# Nanobody design against a TfoX N-terminal domain-containing protein

The target is a TfoX N-terminal domain-containing protein from Actinomycetes.

Target sequence: MTARVAPDPAQAELLDRLRSALEDRHPREVRMFGGISFMIDGRMIAAARRHGELLLRIDPANSERLLGEPFAQPARMGPSRTMERSWIAVNPEGLTGQRLIEWLAQALSFHAAQASLREQHSPVEQ

Starting nanobody, numbered sequentially rather than by an antibody scheme: QVQLQESGGGLVQPGGSLRLSCSASGSSISDADLGWYRQALGKQRELVANIDVDGGLEYIDSVKGRFTISRDNAKNMVYLQMNSLKPEDTAVYFCNAKIAPGGDLNNVRAYWGQGTQVTVSS

In silico complex, binder last:
């Protein structure tokens, strides 16, 4: 028996765009917290939320700059909680044209930097 | 640490109704994804229904139109109304809560109740 899946039209459109943009990375899709999250190497890169809101994880050092972009805001978990600094939400109006790819580049760059740091944590034995 | 306790299971005739309740303690469920799963004898546990933090609903096809999941955040409760019950609905039903502490979607924690038996037989 298959689970019922019923994303709204804007969420479905964003989901299709993310699948195309991330195809060569072979992400694992996980449904959680009202969205469909794209996982690479066990870590979330981005999610398609209801009404076409993009959720993405970025380098917190860039948080103030990126939150200055139109239609970007601190991400929220449910109605009352703001998520920590590395999480940004972008409204569909901010994702037209090449803007989606530009936002994904921020998330992918942070993910690549984090992967490099994990590889450098080999034991130091002399 | 969240603790979940199910209630409302029992024996019912085909076509009957039951309402399952799940009480959460130790933390608020307001930021949780909540669900009901079931496990029939000799089978794997399967999703039945999910209600997310925004009230979004998901049901498996075999229960759609018969079962209704709901949440009451003020009372820290999640419910499953089961109508038009069939023998194939016989299972242990488990309440589930998924929580991302601090909103960290890379640190999701799942919590389970101990289950309540639902038996549908004539």
């Amino acid at each position: 028996m298959t689970a019922r899946v019923a994303p709204d039209p804007a969420q479905a459109e964003l989901l299709d765009r993310l699948r195309s943009a991330l195809e060569d990375r072979h992400p694992r899709e996980v449904r959680m917290f009202g969205g469909i999250s794209f996982m690479i190497d066990g870590r979330m890169i981005a999610a398609a939320r209801r009404h076409g809101e993009l959720l993405l994880r970025i380098d917190p050092a860039n948080s103030e700059r990126l939150l200055g972009e139109p239609f970007a805001q601190p991400a929220r978990m449910g109605p009352s909680r703001t998520m920590e600094r590395s999480w940004i939400a972008v409204n569909p109006e901010g994702l037209t044209g090449q803007r989606l790819i530009e936002w994904l580049a921020q998330a992918l760059s942070f993910h690549a930097a984090q992967a490099s740091l994990r590889e450098q944590h080999s034991p130091v034995e002399q | 640490q969240v603790q979940l306790q199910e209630s409302g299971g029992g024996l019912v005739q085909p076509g009957g109704s039951l309402r399952l309740s799940c009480s959460a303690s130790g933390s608020s469920i307001s930021d949780a994804d909540l669900g009901w799963y079931r496990q029939a004898l000799g089978k794997q546990r399967e999703l039945v229904a999910n209600i997310d933090v925004d009230g979004g609903l998901e049901y498996i096809d075999s229960v759609k139109g018969r079962f209704t999941i709901s949440r009451d955040n003020a009372k820290n409760m999640v419910y499953l109304q089961m109508n038009s019950l069939k023998p194939e609905d016989t299972a242990v039903y488990f309440c589930n809560a998924k929580i991302a502490p601090g909103g960290d979607l890379n640190n999701v924690r799942a919590y389970w109740g101990q289950g309540t038996q639902v038996t549908v037989s004539s």

All structures and binding outcomes here are computed predictions, with no measurements behind them.

## Binder CDR2 and its neighboring loops

Q: The binder's Asp54, in CDR2, only grazes target Arg50 and Gly78. What would you expect D54W to do to binding, if anything?

A: Probably strengthen it. Trp54 lies against target Arg50, Arg76, Gly78 and Pro79. Binder Val53 also reaches target Met77, while binder Asp52 loses its salt bridge to target Arg50. The broad indole ring likely covers surface that aspartate cannot reach. This variant becomes the working design.

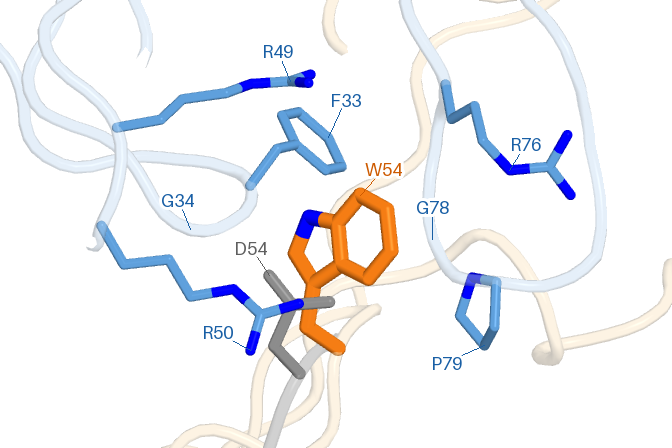
D54W, with the old side chain gray, the new one orange, and target residues including Arg50, Arg76, Gly78 and Pro79 blue. These views use one predicted model apiece and draw its polar contacts as dashes; the text counts only contacts that most of the models share.

Q: Binder Asp33, in CDR1, rests on target Phe33 and hydrogen-bonds to its backbone. Binder Gly103, in CDR3, brushes target Met77, Arg81, Met83 and Trp87. What is the expected outcome of D33L with G103A?

A: Probably much diminished binding, so neither replacement is kept. No reliable binding arrangement emerges, leaving no contacts to interpret. Leucine's side chain cannot make aspartate's hydrogen bond, which may matter, but either replacement could be responsible.

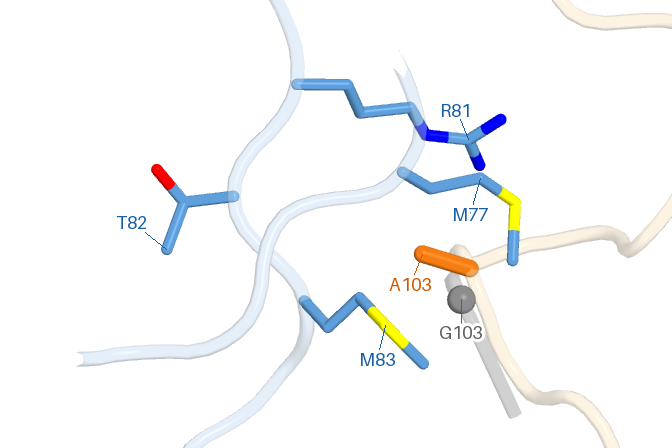
G103A beside target Met77, Arg81, Thr82 and Met83.

Q: Binder Trp54 covers target Arg50, Arg76, Gly78 and Pro79. Is the W54Q variant predicted to bind less well than the working design?

A: Yes, far less well. Gln54 makes only faint contact with target Arg50. Binder Asp52 regains its salt bridge to that arginine, but binder Val53 leaves target Met77. The restored bridge apparently cannot make up for the missing ring, and Trp54 stays.

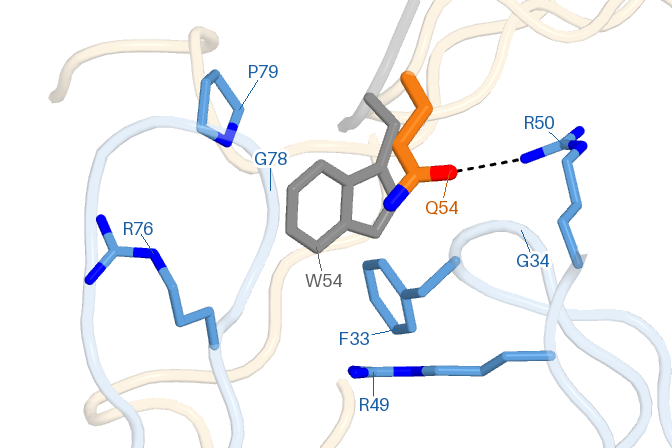
W54Q with target Arg50, Arg76, Gly78 and Pro79.

## Binder CDR3 and the surrounding contacts

Q: Binder Gly103 lightly touches the target around Arg81 and Met83. Binder Asn106, also in CDR3, leans on target Arg43 and hydrogen-bonds to the target's Met44 backbone. True or false: G103S with N106R strengthens predicted binding.

A: False; predicted binding gets much weaker, and the variant is dropped. Ser103 hydrogen-bonds to target Arg81 and contacts Met83. Arg106 loses the backbone bond and brings positive charge close to target Arg43 and Arg57. Both effects at 106 plausibly hurt, although that replacement is not tested alone.

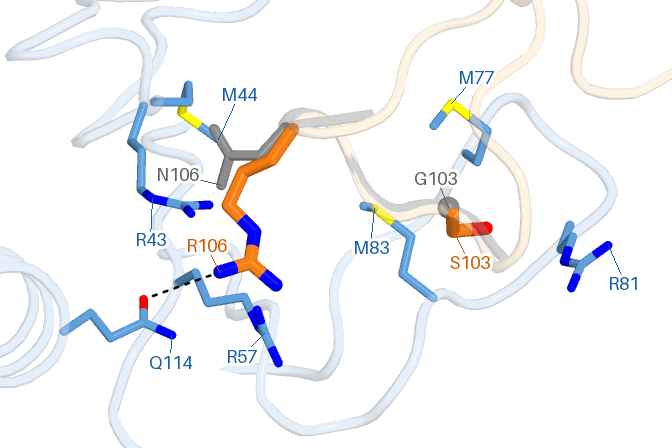
N106R and G103S among target Arg43, Met44, Arg57, Arg81 and Met83.

Q: Binder Glu58, in CDR2, skims target Ala3, Arg4, Val5 and Arg31, while binder Asn106 engages target Arg43 and Met44. Is the variant with E58D and N106Q predicted to be the better binder?

A: No, predicted worse, so the working design stands. Asp58 forms a salt bridge with target Arg31. Gln106 keeps the target Arg43 contact and Met44 backbone bond, and adds a hydrogen bond to target Arg57. These favorable-looking contacts do not explain the decline.

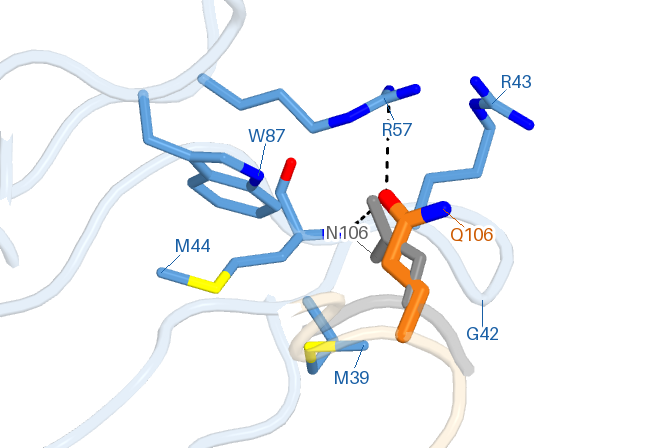
N106Q near target Arg43, Met44 and Arg57.

Q: Binder Lys98, in CDR3, has only a glancing contact with target Phe33. How would you expect K98M to affect binding, if at all?

A: Probably hardly at all. Met98 touches target Phe33 just as lightly, suggesting that neither side chain contributes much here. The working design keeps Lys98.

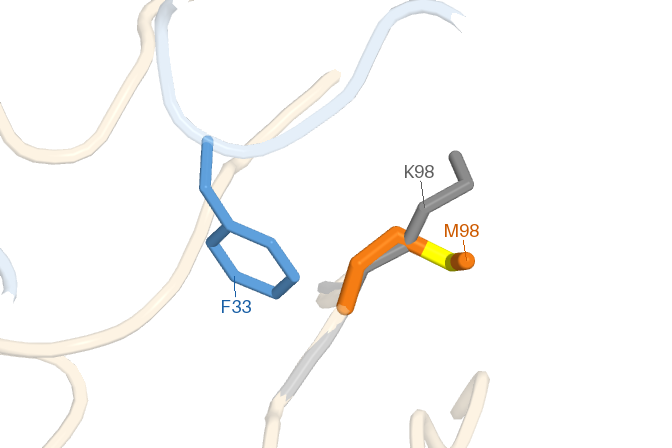
K98M next to target Phe33.

Q: Binder Asp33 contacts target Phe33 and bonds to its backbone, and binder Trp54 lies over target Arg50, Arg76, Gly78 and Pro79. What binding outcome is expected from D33I with W54L?

A: Probably greatly diminished binding, and both replacements are discarded. The binder cannot be placed on the target with confidence. Losing the hydrogen bond, the aromatic surface or both could account for this.

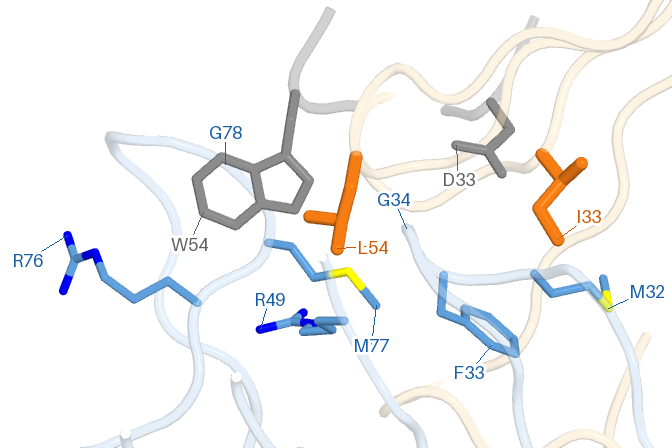
W54L and D33I with target Phe33, Arg76, Met77 and Gly78.

Q: Binder Glu58 grazes target Ala3, Arg4, Val5 and Arg31, and binder Asp104, in CDR3, just reaches target Trp87. Is the variant with E58M and D104R expected to bind less well than the working design?

A: Yes, much less well, so it is set aside. Met58 rests against target Arg31, while Arg104 finds no stable partner. The contacts say little about so large a drop, though a more positive binder may be poorly suited to this arginine-rich site.

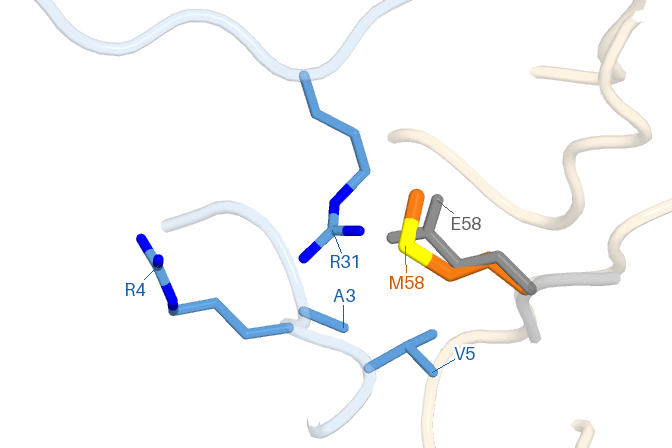
E58M beside target Ala3, Arg4, Val5 and Arg31.

Q: Binder Asn106 sits against target Arg43 and hydrogen-bonds to the target's Met44 backbone. True or false: N106L alone strengthens predicted binding.

A: False; predicted binding gets far weaker. Leu106 contacts target Arg43 and Arg57, but the backbone bond is gone. Leucine is close to asparagine in size, so the lost polar group is the likely cause. Asn106 is retained.

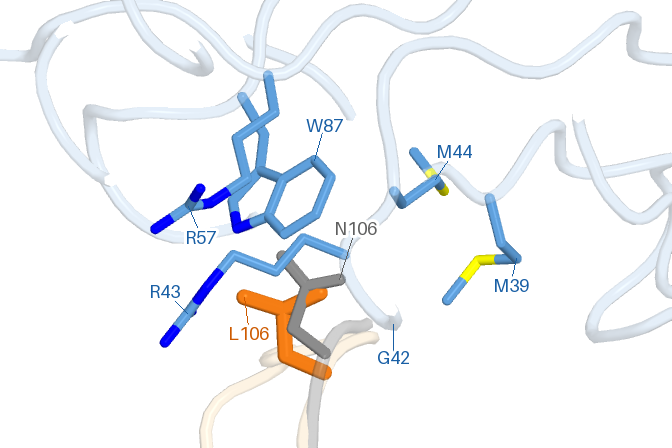
N106L with target Arg43, Met44 and Arg57.

## The target's Arg76 to Trp87 stretch

Q: Binder Val53, in CDR2, contacts target Phe33, Met77 and Gly78. Binder Gly103 only brushes target Met77, Arg81, Met83 and Trp87. Is the variant with V53P and G103D predicted to be the better binder?

A: Yes, predicted better, and both replacements join Trp54 in the working design. Pro53 keeps only the target Phe33 contact. Asp103 forms a salt bridge with target Arg81, lies against Met83 and Glu84, and hydrogen-bonds to the Glu84 backbone, while its own backbone bonds to target Trp87.

Binder Asp52 also gains target Phe33 and recovers its bridge to Arg50, and binder Trp54 reaches target Arg49. The new polar network is a plausible cause, but proline may help by shaping CDR2, so the credit cannot be divided.

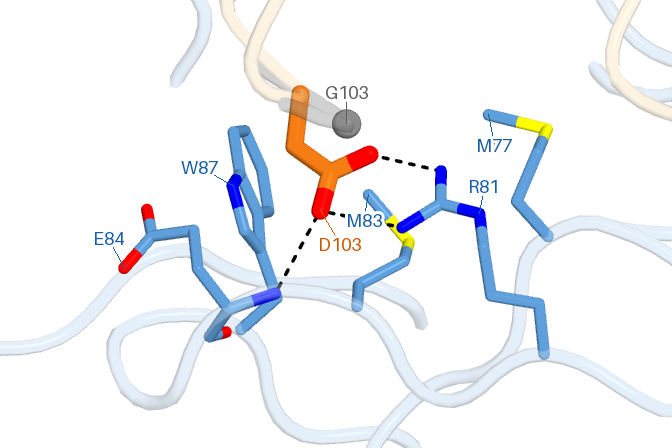
G103D among target Arg81, Met83, Glu84 and Trp87.

Q: Binder Asp103 now engages target Arg81, Met83, Glu84 and Trp87, and binder Asn106 still meets target Arg43 and Met44. What would you expect D103N with N106L to do to binding?

A: Probably weaken it greatly, so neither is kept. The binder shifts on the target. Asn103 retains target Met83 and makes a backbone-to-backbone bond with Glu84, but has no salt bridge. Leu106 meets target Arg57 and Trp87 without bonding to Met44. New bonds from the backbones of binder Ala100 and Gly102 to target Arg81 apparently do not compensate. Since N106L already hurts alone, the cost of D103N is uncertain.

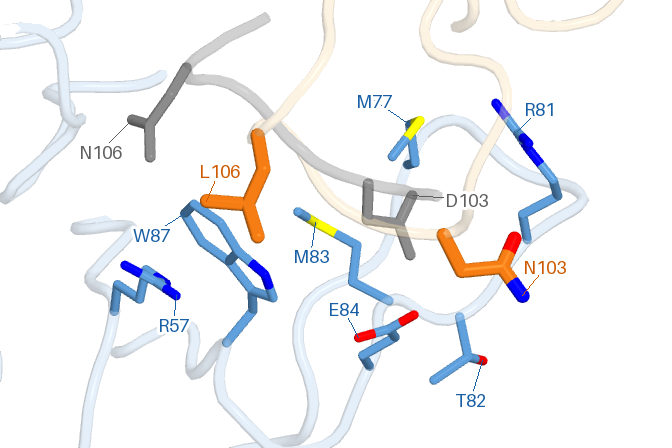
D103N and N106L with target Arg57, Arg81, Met83, Glu84 and Trp87.

Q: Binder Trp54 spans target Arg49 and Arg76 through Pro79, hydrogen-bonding to the Gly78 backbone. Binder Lys98 skims target Phe33. What is the expected outcome of W54E with K98M?

A: Probably sharply diminished binding, leaving the working design unchanged. Glu54 contacts only target Gly78, Met98 meets target Met32, and binder Asp103 loses its bond to the target's Glu84 backbone. K98M alone is about neutral in an earlier working design, so losing the ring is the likelier cause. Negative charge seems no substitute at 54, despite the nearby arginines.

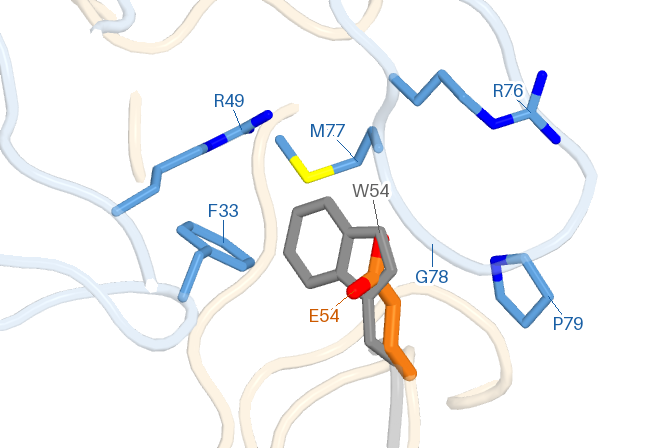
W54E beside target Arg49, Arg76, Met77, Gly78 and Pro79.

Q: Binder Asp103 bridges to target Arg81 and bonds with Glu84 and Trp87, while binder Asn106 bonds to target Met44. Is the variant with D103G and N106I predicted to bind less well than the working design?

A: Yes, less well, and it is not carried forward. Gly103 only grazes target Met83 and Trp87, Ile106 rests on target Arg57, and binder Trp54 loses its bond to target Gly78. The loss of polar anchors at both CDR3 positions is a likely explanation.

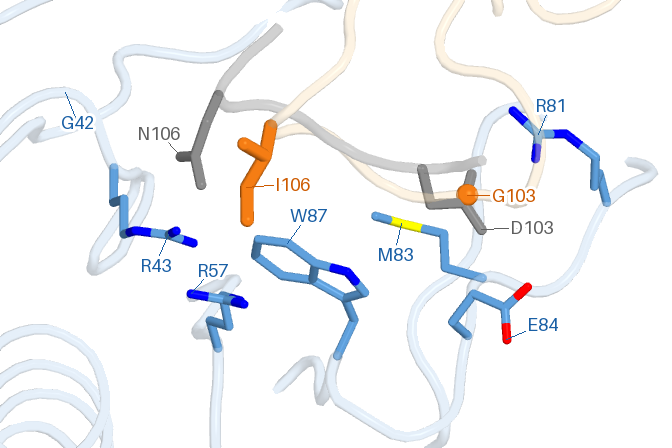
D103G and N106I near target Arg43, Arg57, Arg81, Met83 and Trp87.

## Around target Arg31, Phe33 and Arg43

Q: In the current working design, binder Glu58 makes a salt bridge with target Arg31. True or false: E58W strengthens predicted binding.

A: False; predicted binding gets weaker, so Glu58 stays. Trp58 lies against target Arg31 without pairing with its charge. Some contacts appear elsewhere, but others vanish, including that of binder Ala100 with target Phe33 and the bond from binder Asp103 to target Glu84. The added bulk seemingly does not repay these losses.

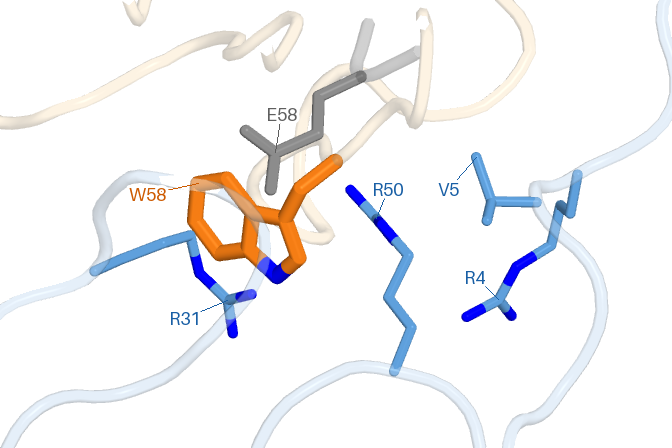
E58W with target Arg4, Val5, Arg31 and Arg50.

Q: Binder Lys98 scarcely reaches target Phe33, and binder Asn106 contacts target Arg43 and bonds to the Met44 backbone. Is the variant with K98R and N106D predicted to be the better binder?

A: Yes, predicted better, and both replacements enter the working design. Arg98 hydrogen-bonds to the backbone of target Arg31. Asp106 preserves asparagine's contacts and adds salt bridges to target Arg43 and Arg57. Nearly the same shape with a complementary charge probably suits this spot, although Arg98 may also drive the gain.

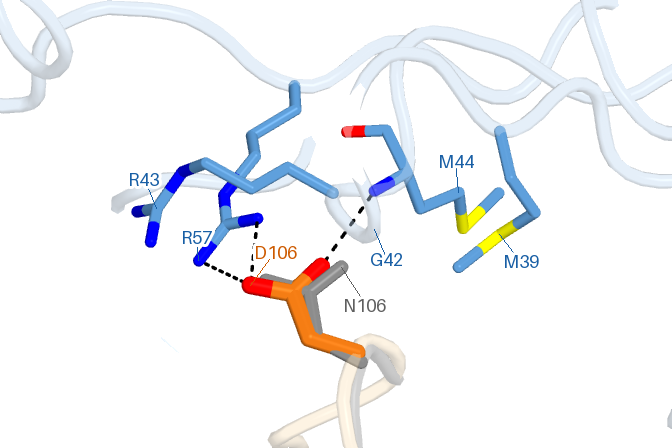
N106D among target Arg43, Met44 and Arg57.

Q: Binder Pro53 now nestles against target Phe33 and Met77. What effect on binding, if any, would you expect from P53D?

A: Probably weaker binding, so Pro53 stays. Asp53 contacts target Met77 and Gly78 and hydrogen-bonds to the Gly78 backbone, but leaves Phe33. Neighboring binder Trp54 loses target Phe33, Arg49 and Met77. The new bond likely cannot offset this looser fit.

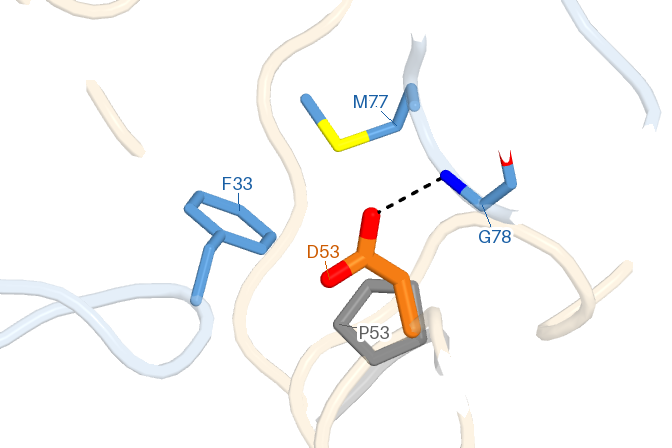
P53D beside target Phe33, Met77 and Gly78.

## The whole interface

The best design overall carries V53P, D54W, K98R, G103D and N106D. It is predicted to bind far better than the starting nanobody, and its interface is modelled with confidence.

Final sequence: QVQLQESGGGLVQPGGSLRLSCSASGSSISDADLGWYRQALGKQRELVANIDPWGGLEYIDSVKGRFTISRDNAKNMVYLQMNSLKPEDTAVYFCNARIAPGDDLDNVRAYWGQGTQVTVSS

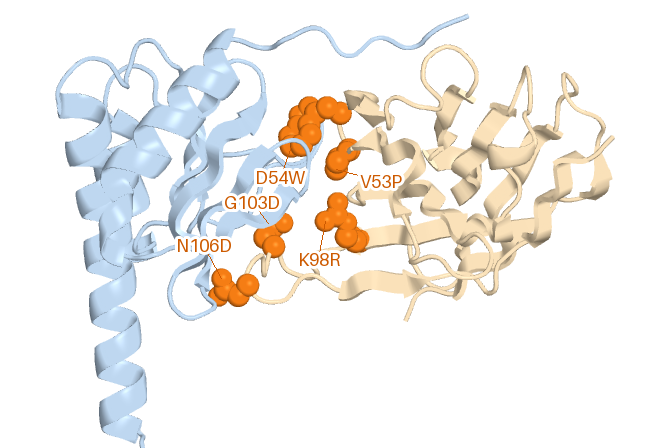
The final complex, with the target pale blue, the binder pale orange and the side chains that differ from the start as orange spheres.

The predictions favor a large aromatic side chain at binder position 54, where tryptophan covers the target loop from Arg76 to Pro79. This is the only gain traced to a single replacement. Beside it, they favor a compact nonpolar residue such as Pro53. Binder Ala100, Leu105 and Val108 add nonpolar contacts with target Phe33, though they are never varied.

The predictions also favor short acidic side chains that meet both a target arginine and the target backbone: binder Asp103 at target Arg81 and Glu84, and binder Asp106 at target Arg43, Arg57 and Met44. Each arrives with a partner replacement, so its individual contribution is inferred. Binder Glu58 and Arg98, which engage target Arg31, appear worth keeping, as does binder Asp33 with its bond to the target's Phe33 backbone.

On the binder, the predictions argue against shrinking Trp54, or placing aspartate at 53, tryptophan at 58 or leucine at 106. Less directly, paired replacements suggest avoiding nonpolar side chains at 33 and positive charge at 104 or 106.